The target is the flagellar biosynthesis protein FlhA from an unclassified Candidatus Latescibacteria organism, and the sequence shown may be just one domain of it.

Target sequence: MPIKDLLTIMETLADYASLVKDTETLTEYVRHALGRTICQLYKNQDGSISVITVDPKVEQMVAESTQQTPGGITVAVEPEKLQRLFAKLNELVELMNSEGQQPILLSSPNVRLAFRKLTEAQFPQLVVLSYNEIVPGVELYSKGVLKIGNED

The starting design is a 66-residue minibinder: NRDLEEFARFLRARARHLARGGSPREFRDTPDYARYSRSFERVRRELGRTDPLLYPILPPIFFFYR

In silico complex, binder last:
């Protein structure tokens, strides 16, 4: 990393740390500032990133299931909905694994941490990214969409 | 939050030191390091608990140039 970029990153992180009240919020700003580094870790040989995208209704459900506590956010999804969501997510993760690709879920910035907390125990191999971590010029390829199933 | 404020002060001091061409070893001997390093490490550990990706990325930023 060039020294000039390193100085800019340190000053940017210092500014964010002065503006936020907790480390979870700081984490999201740090990730946004490190988008180039994050993209470099996960891009394919052709420079694209292959991802599972999230249906807007699923993002809204997760957002509505998220509560702020003194220890950070907590996410509590109704068990039957969670089971259906995880069944679909498992299909998509296994698809990416079968193709030799890193399983990556791409969400809106406001729910990235919630999705990570929701999925990390069952899917420890799943990487969760947000749209604001994708730098200009990186092509995104959707391998499928995380939806709750056709029931209900 | 005092830890977040001292984290910020540590980063600014480290940036100034790097900008002057100072080595990481020299920075560790500065008063700024002595004053803020514990808060910096507490915040770094907390960031690593929140997002394990950040733990290995942050050390290269601060200790990359020996």
């Amino acid at each position: 990393m060039p020294i000039k970029d390193l100085l800019t990153i340190m000053e940017t992180l210092a500014d964010y740390a002065s503006l936020v009240k907790d480390t979870e919020t700081l984490t999201e700003y740090v990730r946004h500032a490190l988008g180039r580094t994050i993209c470099q870790l996960y891009k394919n040989q052709d420079g694209s990133i292959s991802v599972i995208t999230v249906d807007p209704k699923v993002e809204q459900m997760v957002a509505e299931s998220t509560q702020q506590t003194p220890g950070g956010i907590t996410v509590a999804v109704e068990p039957e909905k969670l089971q259906r969501l995880f069944a679909k997510l498992n299909e998509l993760v296994e698809l990416m694994n079968s193709e030799g690709q890193q399983p990556i879920l791409l969400s809106s910035p406001n729910v990235r941490l919630a999705f990570r907390k929701l999925t990390e125990a069952q899917f420890p191999q799943l990487v969760v990214l947000s749209y604001n971590e994708i730098v200009p010029g990186v092509e995104l390829y959707s391998k499928g969409v995380l939806k709750i199933g056709n029931e209900d | 939050n005092r830890d977040l404020e001292e984290f910020a002060r540590f980063l600014r001091a480290r940036a100034r030191h790097l900008a002057r061409g100072g080595s990481p070893r020299e920075f560790r001997d500065t008063p700024d390091y002595a004053r803020y390093s514990r808060s910096f490490e507490r915040v770094r550990r907390e960031l690593g608990r929140t997002d394990p990706l950040l733990y290995p990325i942050l050390p290269p930023i601060f200790f990359f140039y020996r």

The site is mostly helical. Binder helix 1 lies along target Leu7, Met10, Leu13, Ala14 and Ala17, helix 3 meets target Thr23, Leu26 and Thr27, and helix 4 reaches target Arg31, Leu34 and Thr37. All structures and binding outcomes here come from computation, with no experimental measurement behind them. Each candidate makes changes to the current lead, the best binder so far, and is compared with it.

## Candidate 1

The binder bearing phenylalanine 7 to histidine, alanine 8 to isoleucine and proline 52 to leucine is predicted to fall far short of the current lead, the starting design. Originally, binder Phe7 rests on target Ala17 and Leu26, Ala8 faces target Ala14, and Pro52 grazes target Arg116. The candidate cannot be placed reliably, so crowding at position 8 is only one possible cause.

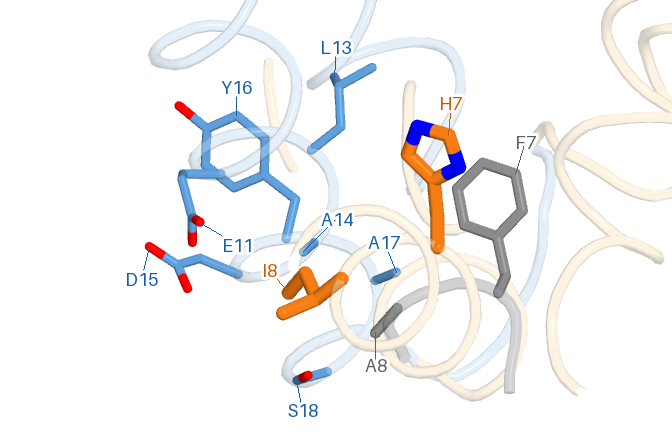
Alanine 8 to isoleucine and phenylalanine 7 to histidine are laid onto the earlier pose near target Ala14 and Ala17, with old side chains gray, new ones orange and target residues blue. Dashes in these pictures mark polar contacts in a single prediction; a bond that most other predictions lack is treated as absent in the text.

## Candidate 2

For leucine 4 to methionine, arginine 12 to lysine and alanine 15 to tryptophan, the prediction is sharply reduced affinity. In the lead, Leu4 meets the target loop from Val20 to Asp22, Arg12 forms a salt bridge with target Asp15, and Ala15 touches target Met10. No dependable new pose emerges, though tryptophan may be too large to replace alanine here.

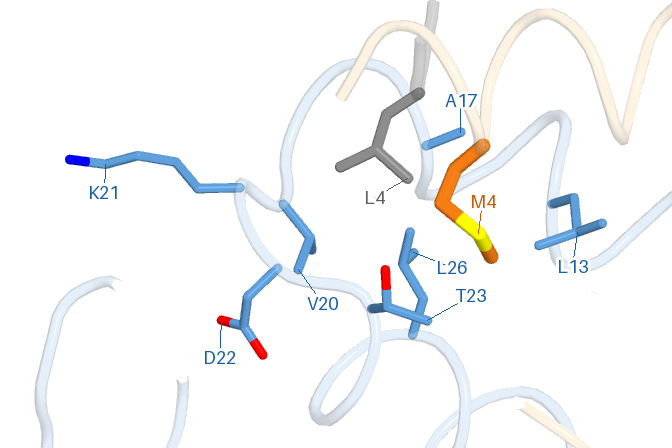
Leucine 4 to methionine is shown near target Val20, Lys21 and Asp22.

## Candidate 3

Alanine 8 to isoleucine and alanine 19 to tyrosine are evaluated together, and the computed call on binding is strongly unfavorable. The two alanines sit against target Ala14 and Leu7, respectively. Larger side chains could hold helix 1 off the surface, but there is no trustworthy pose to check.

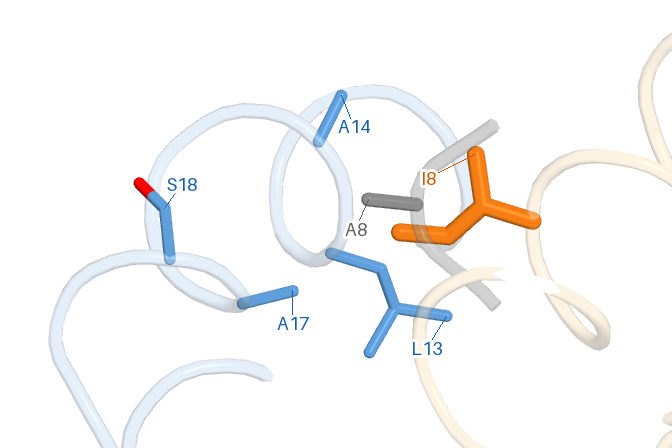
Alanine 8 to isoleucine is shown near target Ala14 and Ala17.

## Candidate 4

Consider asparagine 1 to leucine, leucine 53 to isoleucine and isoleucine 57 to lysine, which greatly worsen predicted binding. Binder Asn1 and Leu53 only skim the target, whereas Ile57 lies against target Leu34 and Thr37. The new arrangement is uncertain, but a charge beside that leucine is plausibly costly.

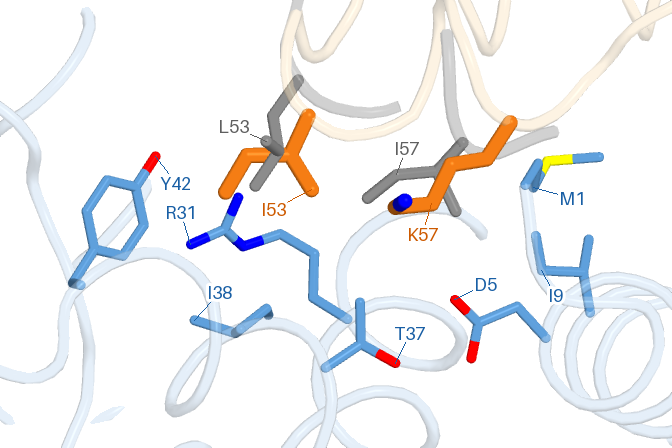
Leucine 53 to isoleucine and isoleucine 57 to lysine appear with target Arg31, Thr37 and Tyr42.

## Candidate 5

Modelling suggests that leucine 47 to phenylalanine with threonine 50 to valine severely hinders recognition of the target. Binder Leu47 covers target Leu26 and Thr27, while Thr50 meets target Glu24 and Thr27. A rigid ring may fit poorly here, although the candidate gives no reliable complex to inspect.

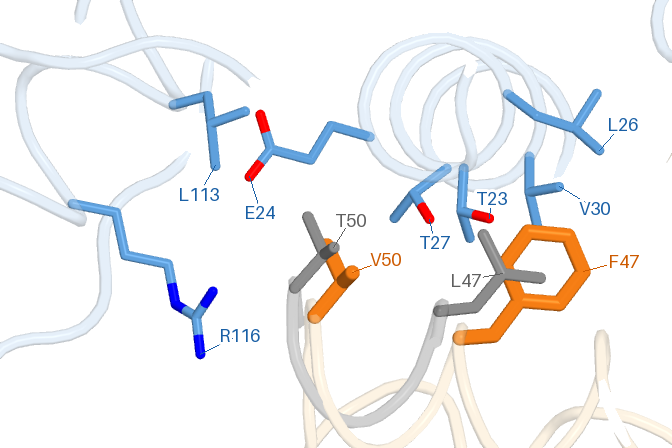
Threonine 50 to valine and leucine 47 to phenylalanine appear with target Glu24, Leu26 and Thr27.

## Candidate 6

Leucine 54 to isoleucine and isoleucine 57 to leucine are together expected to raise affinity. Binder position 54 keeps target Arg31 and adds Thr27 and Val30, while position 57 keeps target Leu34 and Thr37 and adds Leu41. Both changes move a branch without altering size, which suggests a better match of shape. This candidate becomes the current lead.

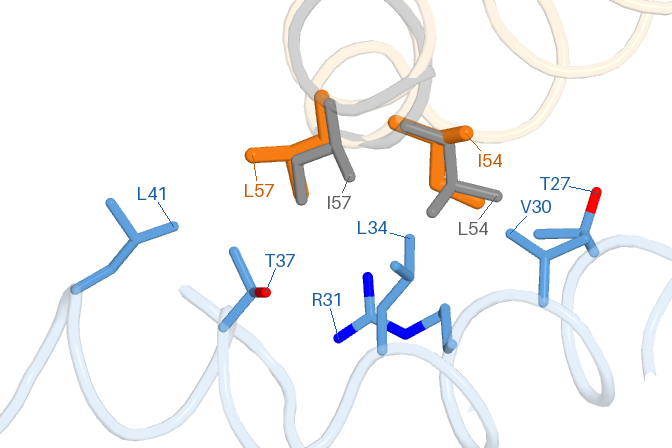
Leucine 54 to isoleucine and isoleucine 57 to leucine appear with target Val30, Arg31, Leu34 and Leu41.

## Candidate 7

The binder bearing arginine 14 to glutamine, leucine 47 to isoleucine and proline 56 to arginine is predicted to outperform the current lead. Binder position 14 still touches target Met10, position 47 loosens its hold on target Thr23, Leu26 and Thr27, and position 56 has no consistent partner before or after. Helix 1 also loses some nonpolar contacts, so the contacts do not explain the gain. All three changes are carried forward.

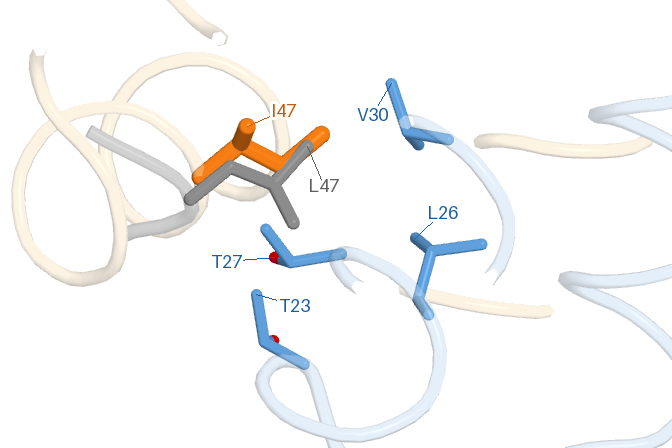
Leucine 47 to isoleucine is shown near target Thr23, Leu26, Thr27 and Val30.

## Candidate 8

For phenylalanine 7 to asparagine and aspartate 51 to glutamate, the prediction is a large loss of affinity. Binder Phe7 covers target Ala17 and Leu26, and loop residue Asp51 forms salt bridges with target Arg31 and Arg112. Asparagine gives up the ring, while glutamate keeps the charge but extends its reach. Either could matter, and the new pose is unresolved.

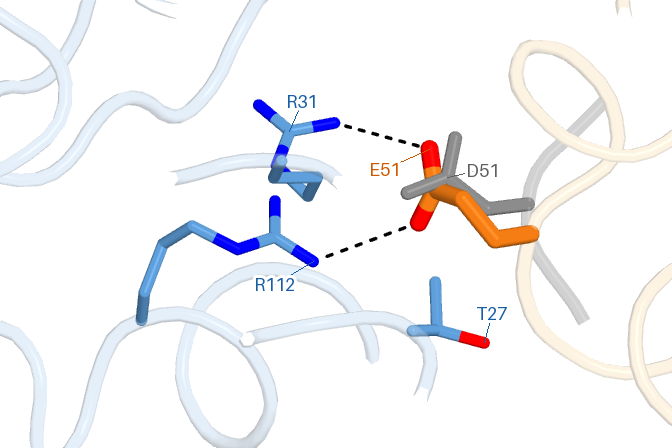
Aspartate 51 to glutamate is shown near target Thr27, Arg31 and Arg112.

## Candidate 9

Leucine 11 to isoleucine, alanine 15 to glycine and alanine 19 to glutamate receive a neutral computed call on binding. Binder Ile11 adds target Met10, Gly15 largely lets go of it, and Glu19 meets target Leu7 more fully than alanine does. Gains and losses along helix 1 may cancel, and the lead stays unchanged.

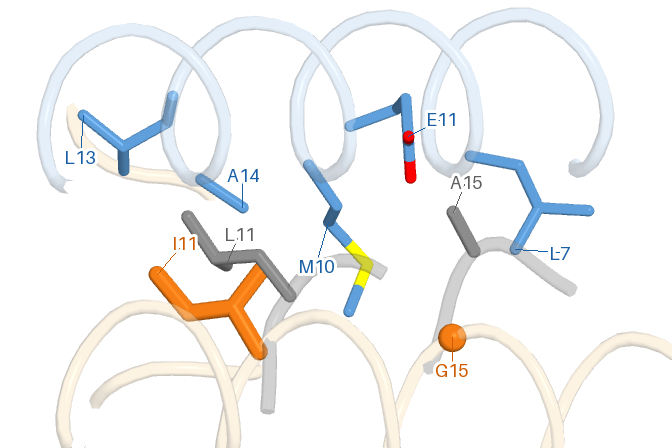
Leucine 11 to isoleucine and alanine 15 to glycine appear with target Met10, Leu13 and Ala14.

## Candidate 10

Consider glutamine 14 to arginine and isoleucine 54 to alanine, which worsen predicted binding. Binder position 14 retains target Met10. In the current lead, Ile54 nestles against target Arg31, Leu34 and Ile38, whereas alanine only brushes target Thr27, Val30 and Arg31. Lost nonpolar bulk is a likely contributor.

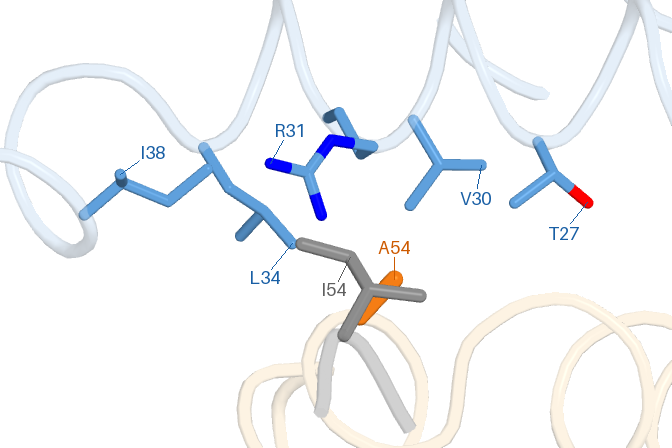
Isoleucine 54 to alanine is shown near target Arg31, Leu34 and Ile38.

## Candidate 11

Modelling suggests that asparagine 1 to glutamate with glutamate 46 to leucine hinders recognition. The binder's first residue loses a faint contact with target Lys21. Binder Leu46 still touches target Thr23 but cannot make glutamate's hydrogen bond to it, which may account for the decline.

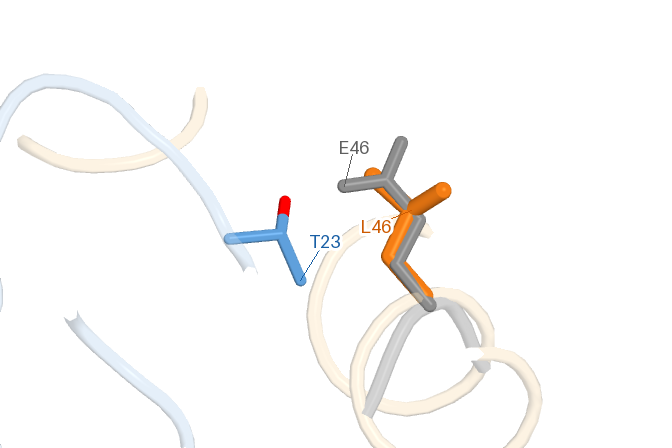
Glutamate 46 to leucine is shown beside target Thr23.

## Candidate 12

Glutamate 46 to phenylalanine and isoleucine 47 to phenylalanine are expected to lower affinity. Binder Phe46 reaches target Thr23 and Glu24, and Phe47 presses more fully on target Leu26 and Thr27. However, the hydrogen bond to target Thr23 disappears, and binder Thr50 loses target Glu24 and Thr27. The rings seem to cost more than they add.

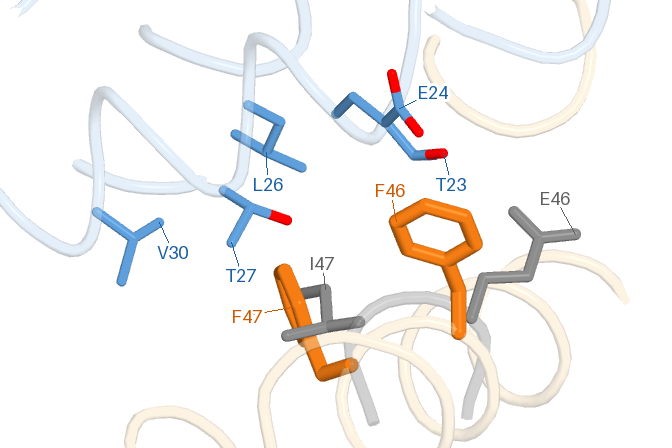
Isoleucine 47 and glutamate 46, each changed to phenylalanine, appear with target Thr23, Glu24, Leu26 and Thr27.

## Candidate 13

The binder bearing leucine 11 to isoleucine and arginine 12 to glutamate is predicted to underperform the current lead. Binder Ile11 trades target Leu13 for Met10. Binder Arg12 has a salt bridge to target Asp15 and a hydrogen bond to target Ser18; glutamate loses both and brings like charges together. Since Ile11 also occurs in the neutral candidate 9, the charge reversal is the likelier cause.

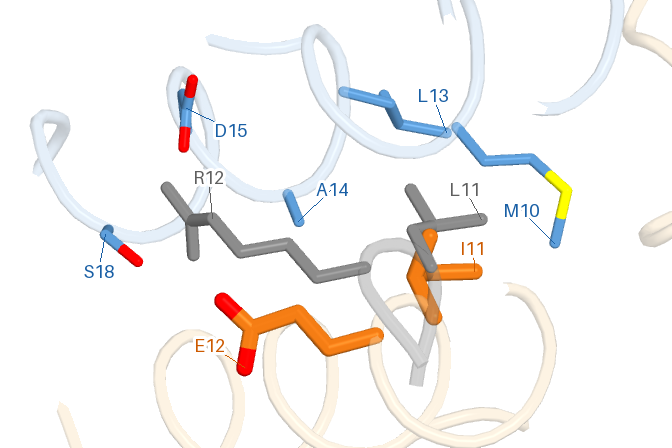
Arginine 12 to glutamate and leucine 11 to isoleucine appear with target Met10, Asp15 and Ser18.

## Candidate 14

For phenylalanine 7 to tyrosine and isoleucine 54 to glutamate, the prediction is greatly reduced affinity. Binder Tyr7 preserves the contacts with target Ala17 and Leu26. Binder Glu54, however, gives up target Arg31, Leu34 and Ile38 and finds no stable partner. Despite the nearby arginine, this spot appears to prefer a nonpolar side chain.

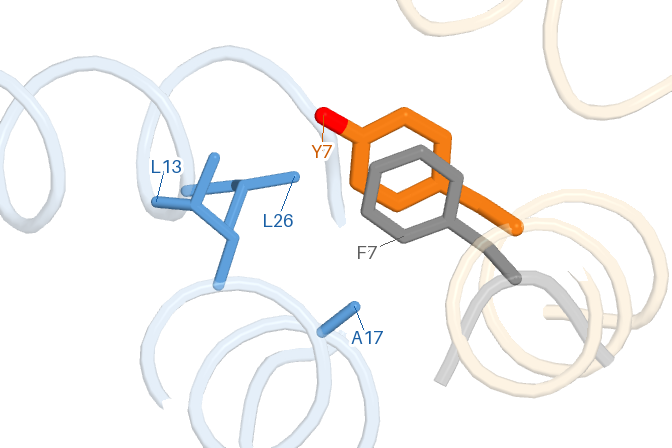
Phenylalanine 7 to tyrosine is shown near target Leu13, Ala17 and Leu26.

## Candidate 15

Threonine 50 to isoleucine and proline 59 to asparagine are evaluated together, and the computed call on binding is favorable. Binder Ile50 keeps target Glu24 and Thr27 and adds Thr23, while Asn59 gives up proline's contacts with target Met1 and Leu6. Nearby, binder Ile54 shifts from target Leu34 and Ile38 toward Thr27. The larger nonpolar surface at position 50 may help, as may removing a proline from helix 4. Both changes pass into the new lead.

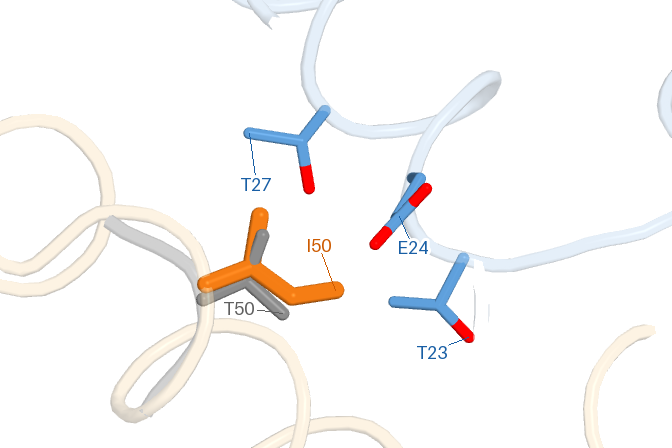
Threonine 50 to isoleucine is shown near target Thr23, Glu24 and Thr27.

## Candidate 16

Consider leucine 11 to methionine, isoleucine 54 to phenylalanine and leucine 57 to phenylalanine, which make predicted binding far worse. Binder Met11 adds target Met10. Binder Phe54 gains target Leu34 and Ile38 but loses Thr27, and Phe57 leaves target Leu34 and Thr37 for Leu41. Two rings a helical turn apart may overfill this surface.

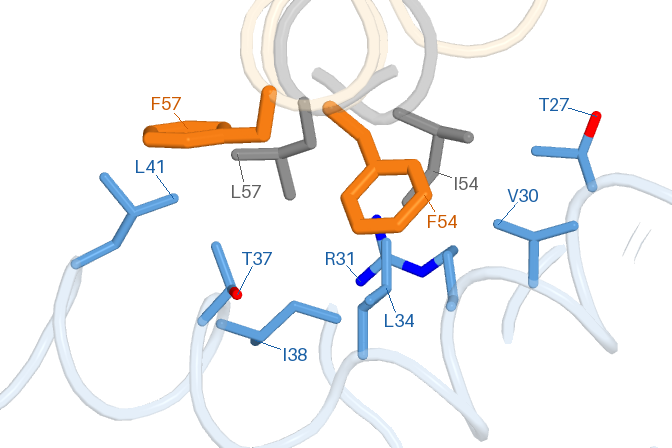
Isoleucine 54 and leucine 57, each changed to phenylalanine, appear with target Thr27, Leu34, Thr37 and Leu41.

## Candidate 17

Modelling suggests that glutamine 14 to arginine with isoleucine 54 to leucine, both returns to starting residues, strongly hinders recognition. Binder Leu54 keeps target Val30 and Arg31 but loses Thr27. Binder Arg14 still meets target Met10, yet binder Leu18 loses that contact, as in candidate 10. These modest shifts do not fully explain so large a drop, and either change could contribute.

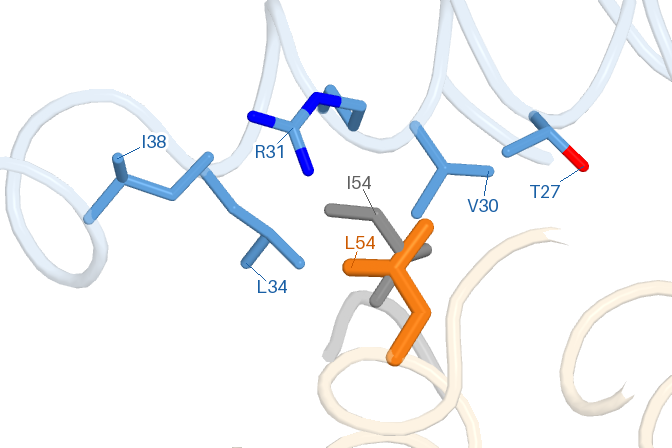
Isoleucine 54 to leucine is shown near target Thr27, Val30 and Arg31.

## The final design

Candidate 15 is the best overall and is predicted to bind far better than the start. It accumulates arginine 14 to glutamine, leucine 47 to isoleucine, threonine 50 to isoleucine, leucine 54 to isoleucine, proline 56 to arginine, isoleucine 57 to leucine and proline 59 to asparagine. Its interface is modelled with confidence.

Final sequence: NRDLEEFARFLRAQARHLARGGSPREFRDTPDYARYSRSFERVRREIGRIDPLIYRLLNPIFFFYR

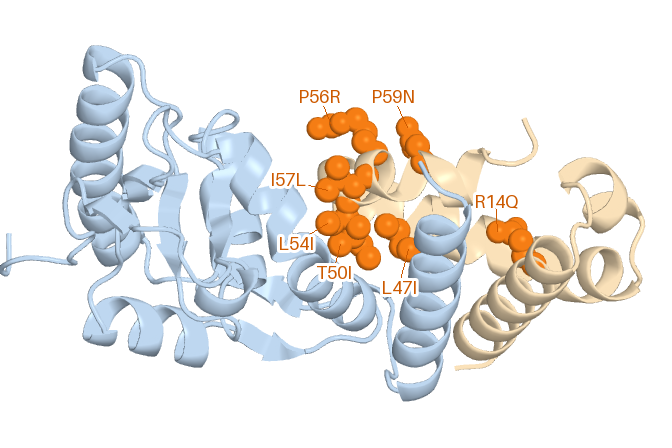
The whole final complex shows the target in pale blue and the binder in pale orange, with side chains that differ from the start as orange spheres.

## What this target wants

On binder helices 3 and 4, the predictions favor medium-sized, branched nonpolar side chains: Ile50 against target Thr23, Glu24 and Thr27, Ile54 against target Thr27, Val30 and Arg31, and Leu57 against target Leu34 and Thr37. On helix 1, they favor keeping nonpolar Leu4, Phe7, Leu11 and Leu18, with small residues at positions 8 and 15 facing target Ala14 and Met10.

The favored designs also retain polar anchors: binder Arg12 to target Asp15 and Ser18, binder Glu46 to target Thr23, and binder Asp51 to target Arg31 and Arg112.

The predictions argue against bulk at binder positions 8 and 15, rings at 47, 54 and 57, a negative charge at 12, alanine or glutamate at 54, and lysine at 57. Because every candidate combines changes, each of these preferences remains an inference.